The target is a DUF4259 domain-containing protein from Oxalobacteraceae.

Target sequence: MGTWAIGPYGNDCAQDWVEDLQESKDLYFIEETLGNVLASEGAQELEAPYGEEGIAAAETLARLEGKGAAADEDTGEVDEWVTAVRPKYKHRPDLVEKAGRVLDLVLSEASELRQLWEEAEEYADWRASVEGIKARLAS

Starting binder sequence: QSIREDIAYFKREVERLSSPLRLKYLAHLVRMKILRYKKEGRRKAIPYYHELDTKMSVERLKAEVREAIRALEALQ

Backbone model:
Amino acid sequence: MGTWAIGPYGNDCAQDWVEDLQESKDLYFIEETLGNVLASEGAQELEAPYGEEGIAAAETLARLEGKGAAADEDTGEVDEWVTAVRPKYKHRPDLVEKAGRVLDLVLSEASELRQLWEEAEEYADWRASVEGIKARLAS
Amino acid sequence: QSIREDIAYFKREVERLSSPLRLKYLAHLVRMKILRYKKEGRRKAIPYYHELDTKMSVERLKAEVREAIRALEALQ
Repeated sequence: MGTWAIGPYGNDCAQDWVEDLQESKDLYFIEETLGNVLASEGAQELEAPYGEEGIAAAETLARLEGKGAAADEDTGEVDEWVTAVRPKYKHRPDLVEKAGRVLDLVLSEASELRQLWEEAEEYADWRASVEGIKARLAS
Repeated sequence: QSIREDIAYFKREVERLSSPLRLKYLAHLVRMKILRYKKEGRRKAIPYYHELDTKMSVERLKAEVREAIRALEALQ
């Protein structure tokens, strides 16, 4: 699956997303990513690549809010970006709300990414990781 | 990991997998690797992903993956 960890950055889609994030100096790329996922709200299906990007965007927002998960070997580039942006960052309740809706959609039966993980032994761990992002954003 | 190792991995996976959804996603991974080796944005792979459907036969999805692998091989 091009996936080596259950966390939000432990896959090829997310790492490519983080690489593109490096070209941004503001929140537009995060906002665009969340919007692309929400375009599937009410649709029959959320495609897996958008699901992966949505999770990465939601966790990155959580890190800007000071509510990110612990750093690990997959977070180096995103944490450099967050460190650069955070001094100018102001709380965005509108994006927090959108991220929550994105994660609900990723966790829903419409989500291809959920269906991929349901085929894996690690499904419960993956689901807990995504729910953790949502809980931290709501805290 | 080298392009030769990537190609070998994808060739093993296309033969091993029988899930339509896993095969659809495997095609996406191959396309992303092509774009990475070409130093292009990997989001350009998303339109190709849109064209695939898990209602296609396993044989059709494997053919799509093998076509993508041939394109990756051409970069060697």

All structures and binding outcomes here are computed predictions, and none comes from an assay.

## Mutant 1: positions 21 and 49

Q: Binder Leu21, in helix 2, rests against target Glu112, Gln115 and Leu116. Binder Tyr49, in helix 3, lies on target Glu47, Pro49 and Glu112, hydrogen-bonding to the last. What does p.Leu21Lys/p.Tyr49Asn do?

A: The modelled interaction gets much weaker, and the starting binder remains the working design. No reliable placement emerges. Both swaps remove nonpolar surface, so either could be responsible.

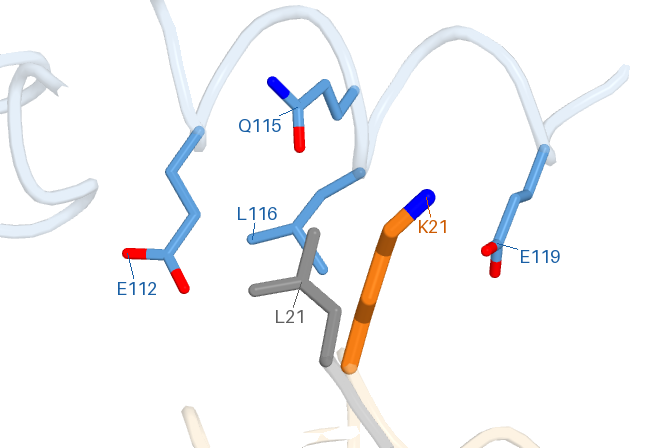
The p.Leu21Lys swap near target Glu112, Gln115, Leu116 and Glu119, with the old side chain gray, the new one orange and target residues blue. Only one of the repeated predictions is pictured each time, with dashes for its possible hydrogen bonds; a bond that most other predictions lack is treated as absent in the text.

## Mutant 2: position 21

Q: What if p.Leu21Glu alone replaces the leucine touching target Glu112, Gln115 and Leu116?

A: The modelled interaction is far weaker, with no dependable docking arrangement. Glutamate probably covers target Leu116 poorly and brings negative charge close to target Glu112 and Glu119.

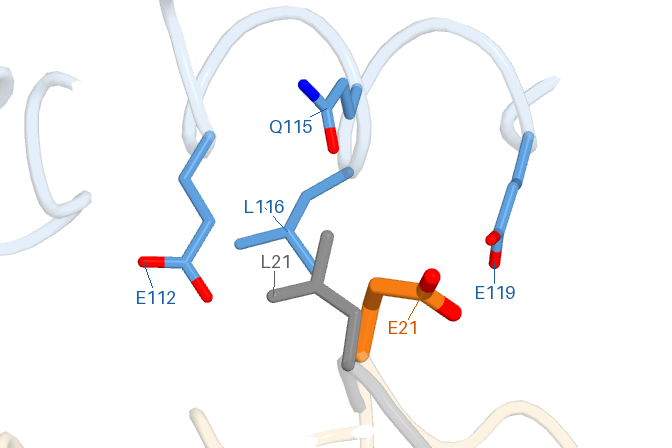
The p.Leu21Glu swap beside target Glu112, Gln115, Leu116 and Glu119.

## Mutant 3: positions 46 and 47

Q: In binder helix 3, Ile46 contacts target Pro49 and Tyr50, while Pro47 has no lasting partner. How does p.Ile46Arg/p.Pro47Glu fare?

A: It weakens the modelled interaction. Arg46 keeps isoleucine's contacts and forms a salt bridge with target Glu53, but binder Arg43 loses its own bridge to that residue. The new binder Glu47 finds no partner. The bridge may simply have changed hands, while Glu47 adds negative charge against an acidic target.

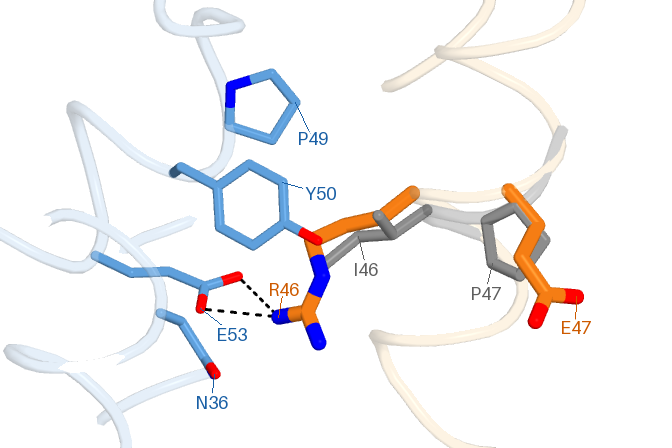
The p.Ile46Arg/p.Pro47Glu swaps with target Asn36, Pro49, Tyr50 and Glu53.

## Mutant 4: position 37

Q: Binder Tyr37, in helix 2, makes no persistent contact with the target. What comes of p.Tyr37Arg?

A: The modelled interaction is essentially unchanged, and the swap is not kept. Arg37 also lacks a partner, so its charge is presumably too distant to help.

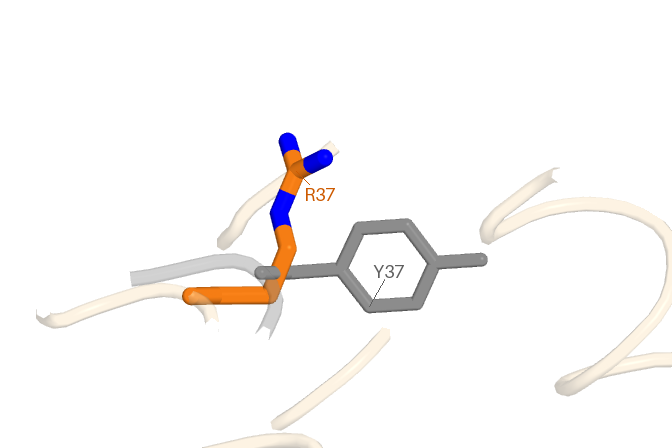
The p.Tyr37Arg swap, with no target residue near enough to draw.

## Mutant 5: positions 29 and 50

Q: Binder Leu29, in helix 2, touches target Gly2. Binder His50, in helix 3, leans on target Glu47 and hydrogen-bonds to it. What follows from p.Leu29Ala/p.His50Gly?

A: A weaker modelled interaction results. Ala29 loses touch with the target and Gly50 only grazes target Glu47, although binder Arg22 gains a hydrogen bond to the backbone of target Leu116. The lost contacts are a likely cause, and glycine may also loosen the helix.

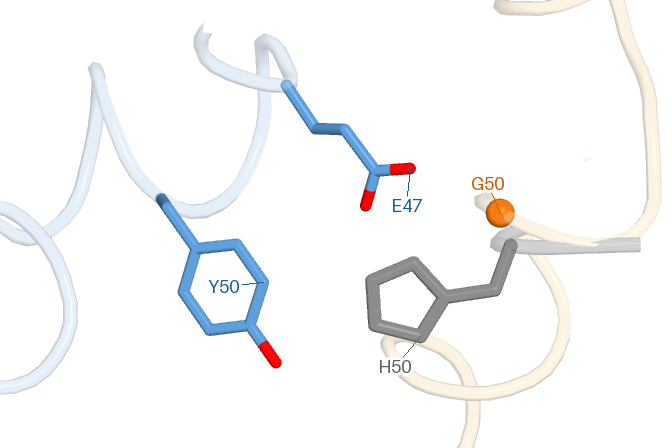
The p.His50Gly swap near target Glu47 and Tyr50.

## Mutant 6: positions 9 and 21

Q: Binder Tyr9, in helix 1, just brushes target Met1, and binder Leu21 meets target Glu112, Gln115 and Leu116. What is the effect of p.Tyr9Val/p.Leu21Asn?

A: The modelled interaction gets weaker. Val9 settles against target Met1. Asn21 still touches target Leu116 and hydrogen-bonds to target Glu119, while binder Arg22 stops packing there. Asparagine may be a poor substitute for leucine's broader nonpolar contact, though this pair cannot isolate that effect.

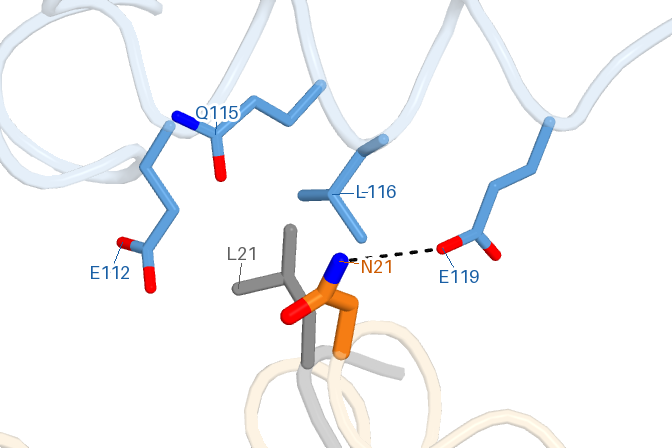
The p.Leu21Asn swap among target Glu112, Gln115, Leu116 and Glu119.

## Mutant 7: positions 28 and 29

Q: In binder helix 2, His28 sits against target Pro49 and Leu29 against target Gly2. What happens with p.His28Phe/p.Leu29Glu?

A: The modelled interaction gets stronger, and this becomes the working design. Both new residues keep the old partners. Binder Arg22 now also reaches target Leu116, and binder Arg43 reaches target Phe29. Phenylalanine plausibly offers proline a better nonpolar face than histidine does, but the gain belongs to the pair.

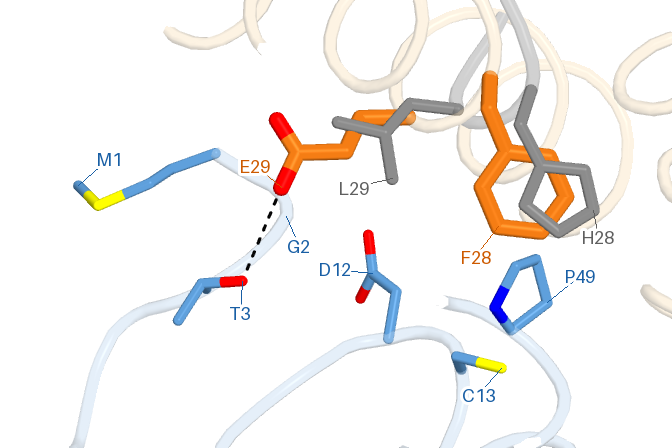
The p.His28Phe/p.Leu29Glu swaps with target Met1, Gly2, Thr3, Asp12, Cys13 and Pro49.

## Mutant 8: positions 29 and 36

Q: Binder Glu29 touches target Gly2, and further along helix 2, Arg36 forms salt bridges with target Asp12 and Asp16. How does p.Glu29Phe/p.Arg36His compare?

A: This mutant has a weaker modelled interaction. Phe29 contacts target Gly2 and Asp12, but His36 holds on to nothing, and the packing that binder Arg22 and Arg43 had gained disappears. Histidine, shorter and mostly uncharged, probably cannot replace arginine's bridges, though either swap may contribute.

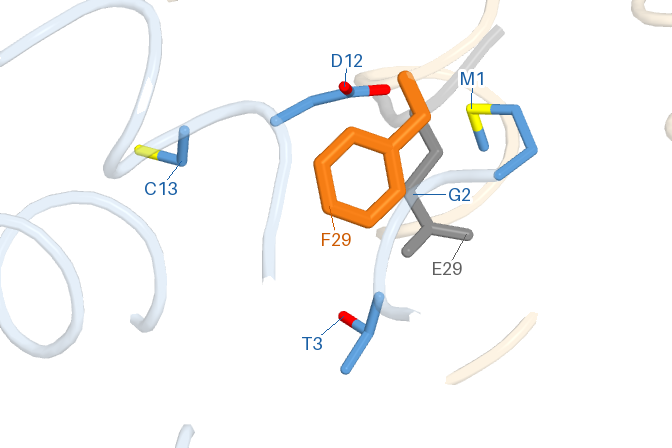
The p.Glu29Phe swap near target Met1, Gly2, Thr3, Asp12 and Cys13.

## Mutant 9: position 25

Q: Binder Tyr25, in helix 2, lies across target Ala48 and Leu116. What does p.Tyr25Asn bring?

A: The modelled interaction becomes much weaker, and the binder's position is uncertain. A small polar amide is probably unable to span these nonpolar residues as the ring does.

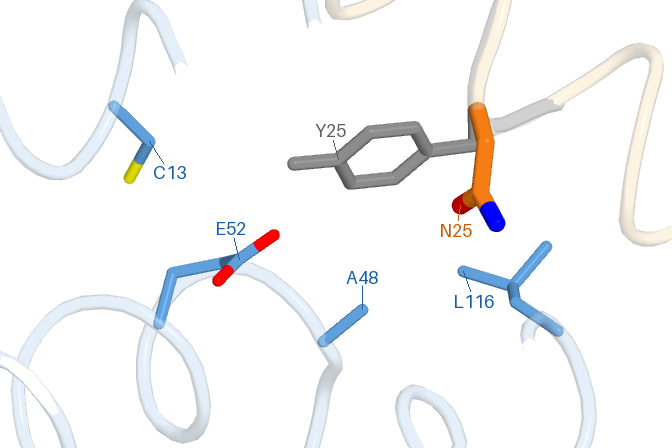
The p.Tyr25Asn mutant laid onto the earlier design's pose, with target Cys13, Ala48, Glu52 and Leu116.

## Mutant 10: positions 19 and 21

Q: Binder Ser19, in the loop before helix 2, starts out hydrogen-bonded to target Glu119, and binder Leu21 contacts target Glu112, Gln115 and Leu116. Where does p.Ser19Ile/p.Leu21Tyr lead?

A: It leads to a far weaker modelled interaction, without a trustworthy bound structure. Isoleucine has no hydroxyl to offer, and tyrosine may be too bulky for leucine's place. Their effects cannot be separated.

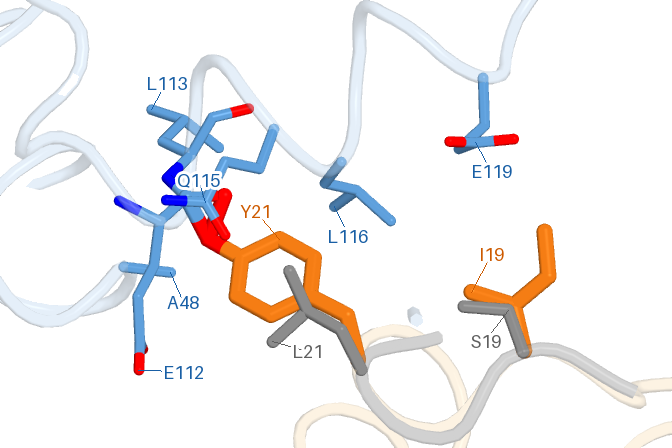
The p.Ser19Ile/p.Leu21Tyr swaps with target Ala48, Glu112, Leu113, Gln115, Leu116 and Glu119.

## Mutant 11: positions 25 and 49

Q: Binder Tyr25 covers target Ala48 and Leu116, while binder Tyr49 meets target Glu47, Pro49 and Glu112. What results from p.Tyr25Leu/p.Tyr49Lys?

A: The modelled interaction weakens sharply, and no convincing complex is predicted. Leucine stays nonpolar and lysine could pair with glutamate, so the result suggests that ring shape or the hydroxyl matters at one or both sites.

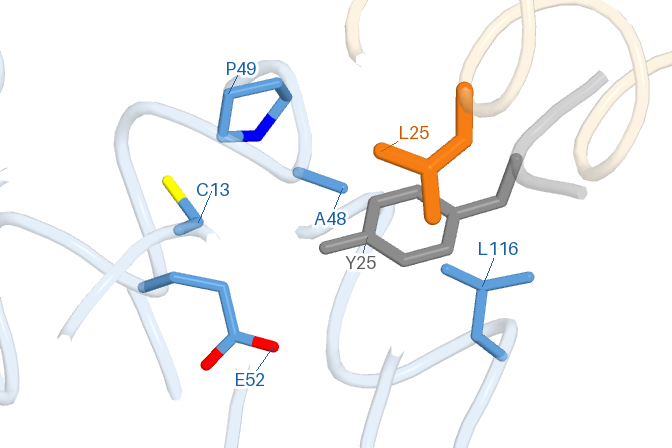
The p.Tyr25Leu swap near target Cys13, Ala48, Pro49, Glu52 and Leu116.

## Mutant 12: position 49

Q: Binder Tyr49 combines packing against target Glu47, Pro49 and Glu112 with a hydrogen bond to Glu112. What does p.Tyr49Gln do on its own?

A: The modelled interaction is weaker. Gln49 preserves the hydrogen bond and the contact with target Pro49, but no longer packs against the glutamates. Binder Lys24 gains a bridge to target Glu47, while binder Lys33 loses one to target Asp12. Tyrosine's broad ring therefore seems to matter beyond its hydrogen bond.

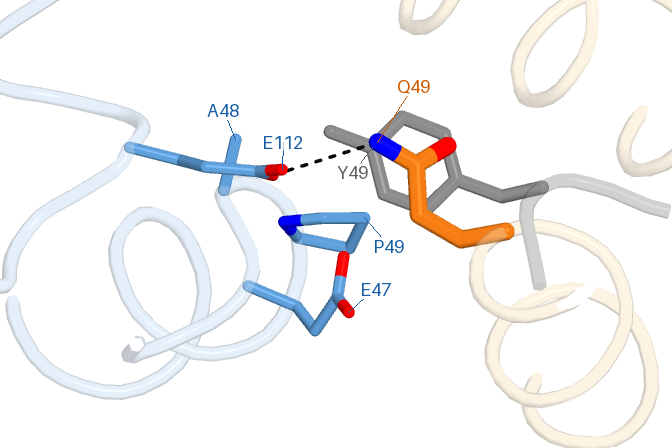
The p.Tyr49Gln swap beside target Glu47, Ala48, Pro49 and Glu112.

## Mutant 13: position 32

Q: Binder Met32, in helix 2, rests on target Asp12 and Cys13. How does the design respond to p.Met32Arg?

A: Its modelled interaction grows stronger, and the swap joins the working design. Arg32 lies along target Asp12, hydrogen-bonds to its backbone, and forms salt bridges with it and target Asp16. Binder Lys33 gives up its bridge to Asp12, and binder Glu29 leaves target Gly2. Arginine likely suits this acidic patch by keeping a long chain for packing while adding positive charge.

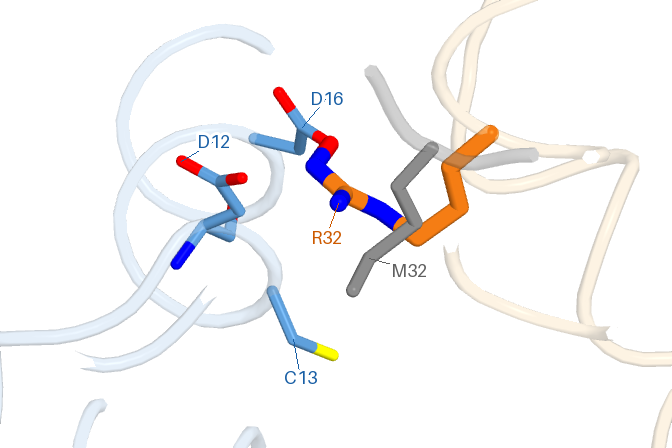
The p.Met32Arg swap with target Asp12, Cys13 and Asp16.

## Mutant 14: position 8

Q: Binder Ala8, in helix 1, has no regular partner on the target. What is the result of p.Ala8Glu?

A: The modelled interaction stays about level, and alanine is retained. Glu8 likewise makes no lasting contact, which probably explains why the extra charge is tolerated.

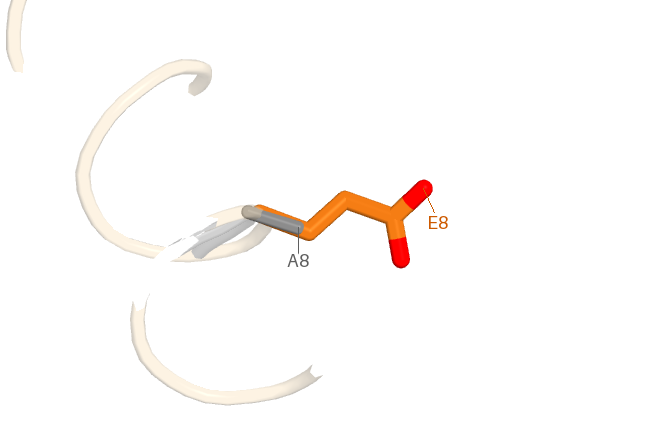
The p.Ala8Glu swap, with no target residue within drawing range.

## Mutant 15: positions 19 and 46

Q: Binder Ser19 now only skims target Glu119, and binder Ile46 sits on target Pro49 and Tyr50. What changes with p.Ser19Thr/p.Ile46Phe?

A: A stronger modelled interaction makes this the new working design. Thr19 remains marginal, whereas Phe46 keeps isoleucine's partners and extends to target Cys13 and Glu53. Binder Phe28 also reaches Cys13, and binder Lys33 and Arg36 bridge to target Asp12 and Glu19, respectively. Binder Leu21 loses target Gln115, and binder Arg43 loses target Asp20. The larger ring may fill the space better, although neither swap is tested alone.

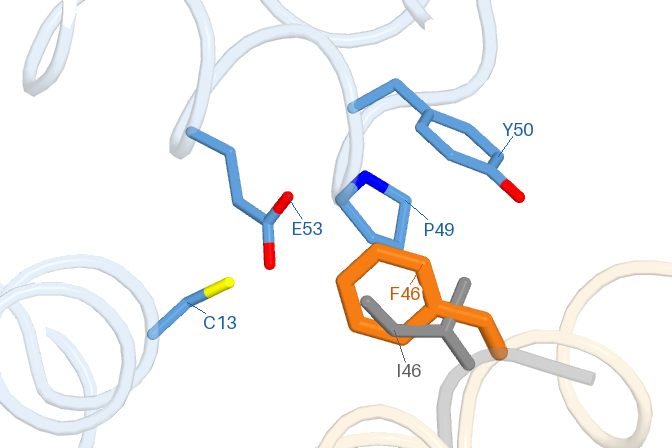
The p.Ile46Phe swap among target Cys13, Pro49, Tyr50 and Glu53.

## Mutant 16: positions 22 and 25

Q: In binder helix 2, Arg22 touches target Leu116. Binder Tyr25 covers target Ala48 and Leu116 and now hydrogen-bonds to target Glu52. How does p.Arg22Ser/p.Tyr25His turn out?

A: The modelled interaction gets far weaker. Ser22 hardly reaches the target, and His25 retains only target Leu116. Binder Thr19 gains a hydrogen bond to target Glu119, but binder Phe28 leaves target Cys13. The shorter side chains probably cover this region too thinly, and either could be the main cause.

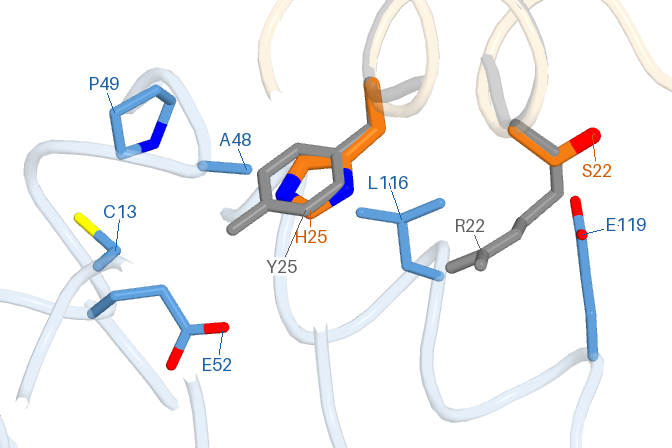
The p.Arg22Ser/p.Tyr25His swaps with target Cys13, Ala48, Pro49, Glu52, Leu116 and Glu119.

## Mutant 17: position 28

Q: Binder Phe28 contacts target Cys13 and Pro49. What is the effect of adding a hydroxyl with p.Phe28Tyr?

A: The modelled interaction is much weaker. Tyr28 keeps target Pro49, which binder Tyr25 now touches too, but loses target Cys13. The hydroxyl finds no hydrogen-bond partner on the target, suggesting a snug site that favors a nonpolar ring.

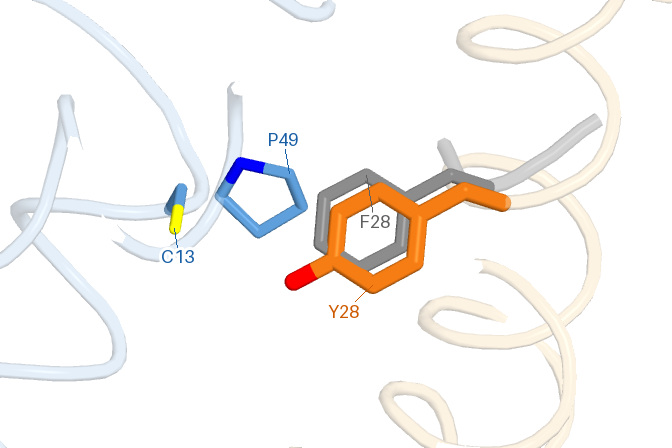
The p.Phe28Tyr swap beside target Cys13 and Pro49.

## Mutant 18: position 32

Q: Binder Arg32 now lies against target Asp12, Cys13 and Asp16, with a salt bridge to Asp16. What comes of p.Arg32Tyr?

A: A much weaker modelled interaction follows. Tyr32 packs against the aspartates and hydrogen-bonds to target Asp16 and the Asp12 backbone, but leaves Cys13, as does binder Phe28. Despite some new contacts elsewhere, binder Arg36 loses its bridge to target Glu19, and binder Arg42 its bridge to Asp16. Neutral hydrogen bonds apparently cannot replace the charge, and the rigid ring may disturb its neighbors.

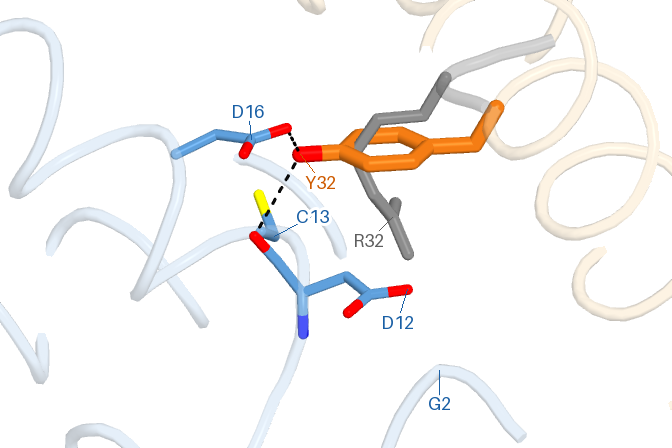
The p.Arg32Tyr swap with target Gly2, Asp12, Cys13 and Asp16.

## Mutant 19: position 42

Q: Binder Arg42, in helix 3, rests on target Asp16 and forms salt bridges with it and target Glu19. What does p.Arg42Met do?

A: It leaves the modelled interaction far weaker. Met42 touches target Cys13 and Asp16 but cannot form salt bridges. Since packing survives, the missing positive charge is the likely reason.

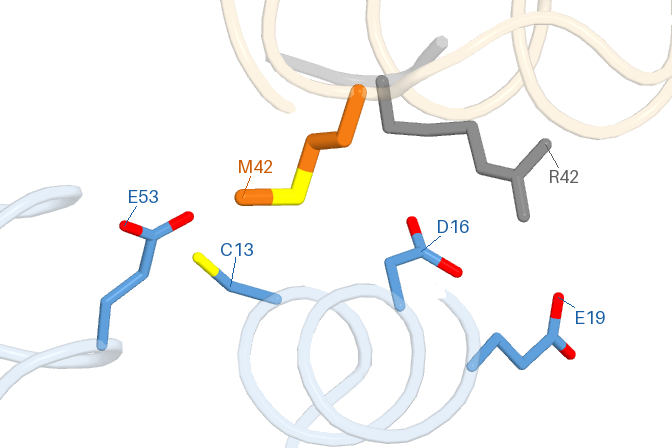
The p.Arg42Met swap near target Cys13, Asp16, Glu19 and Glu53.

## What this target wants

The best design is mutant 15, which carries p.Ser19Thr/p.His28Phe/p.Leu29Glu/p.Met32Arg/p.Ile46Phe relative to the start. Its modelled interaction is much stronger than the starting binder's, and its interface is predicted with confidence.

Final binder sequence: QSIREDIAYFKREVERLSTPLRLKYLAFEVRRKILRYKKEGRRKAFPYYHELDTKMSVERLKAEVREAIRALEALQ

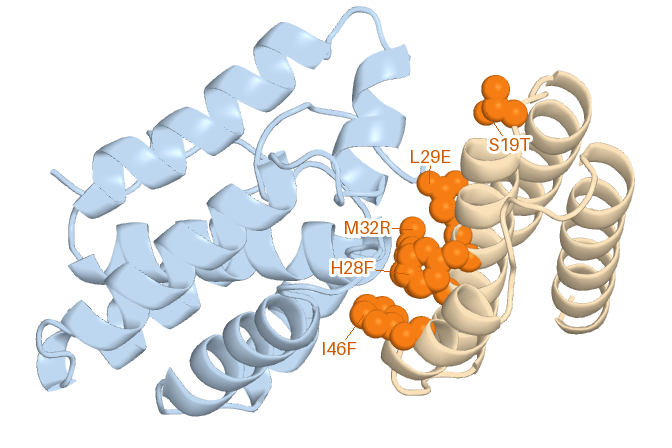
The whole final complex, with the target pale blue, the binder pale orange and side chains that differ from the start as orange spheres.

The predictions favor nonpolar and aromatic packing from binder helices 2 and 3. Binder Leu21 and Tyr25 cover target Leu116, with Tyr25 also reaching Ala48 and Glu52. Binder Phe28 and Phe46 share target Cys13 and Pro49, and binder Tyr49 combines packing on Pro49 with a hydrogen bond to target Glu112. Support for Phe46 comes only from a paired swap.

Around this core, the predictions favor long, positively charged side chains facing the target's acids. The clearest cases are binder Arg32 and Arg42, at the patch formed by target Asp12, Asp16 and Glu19, with binder Lys33 and Arg36 alongside. Binder Lys24 and Arg43 add salt bridges, and binder His50 hydrogen-bonds to target Glu47.

The predictions argue against negative charge at binder position 21, small polar replacements for Tyr25 or Tyr49, a hydroxyl on the ring at 28, and neutral residues at 32 or 42. Charge seems to help only where it has a partner, since adding it at binder positions 8 and 37 makes little predicted difference.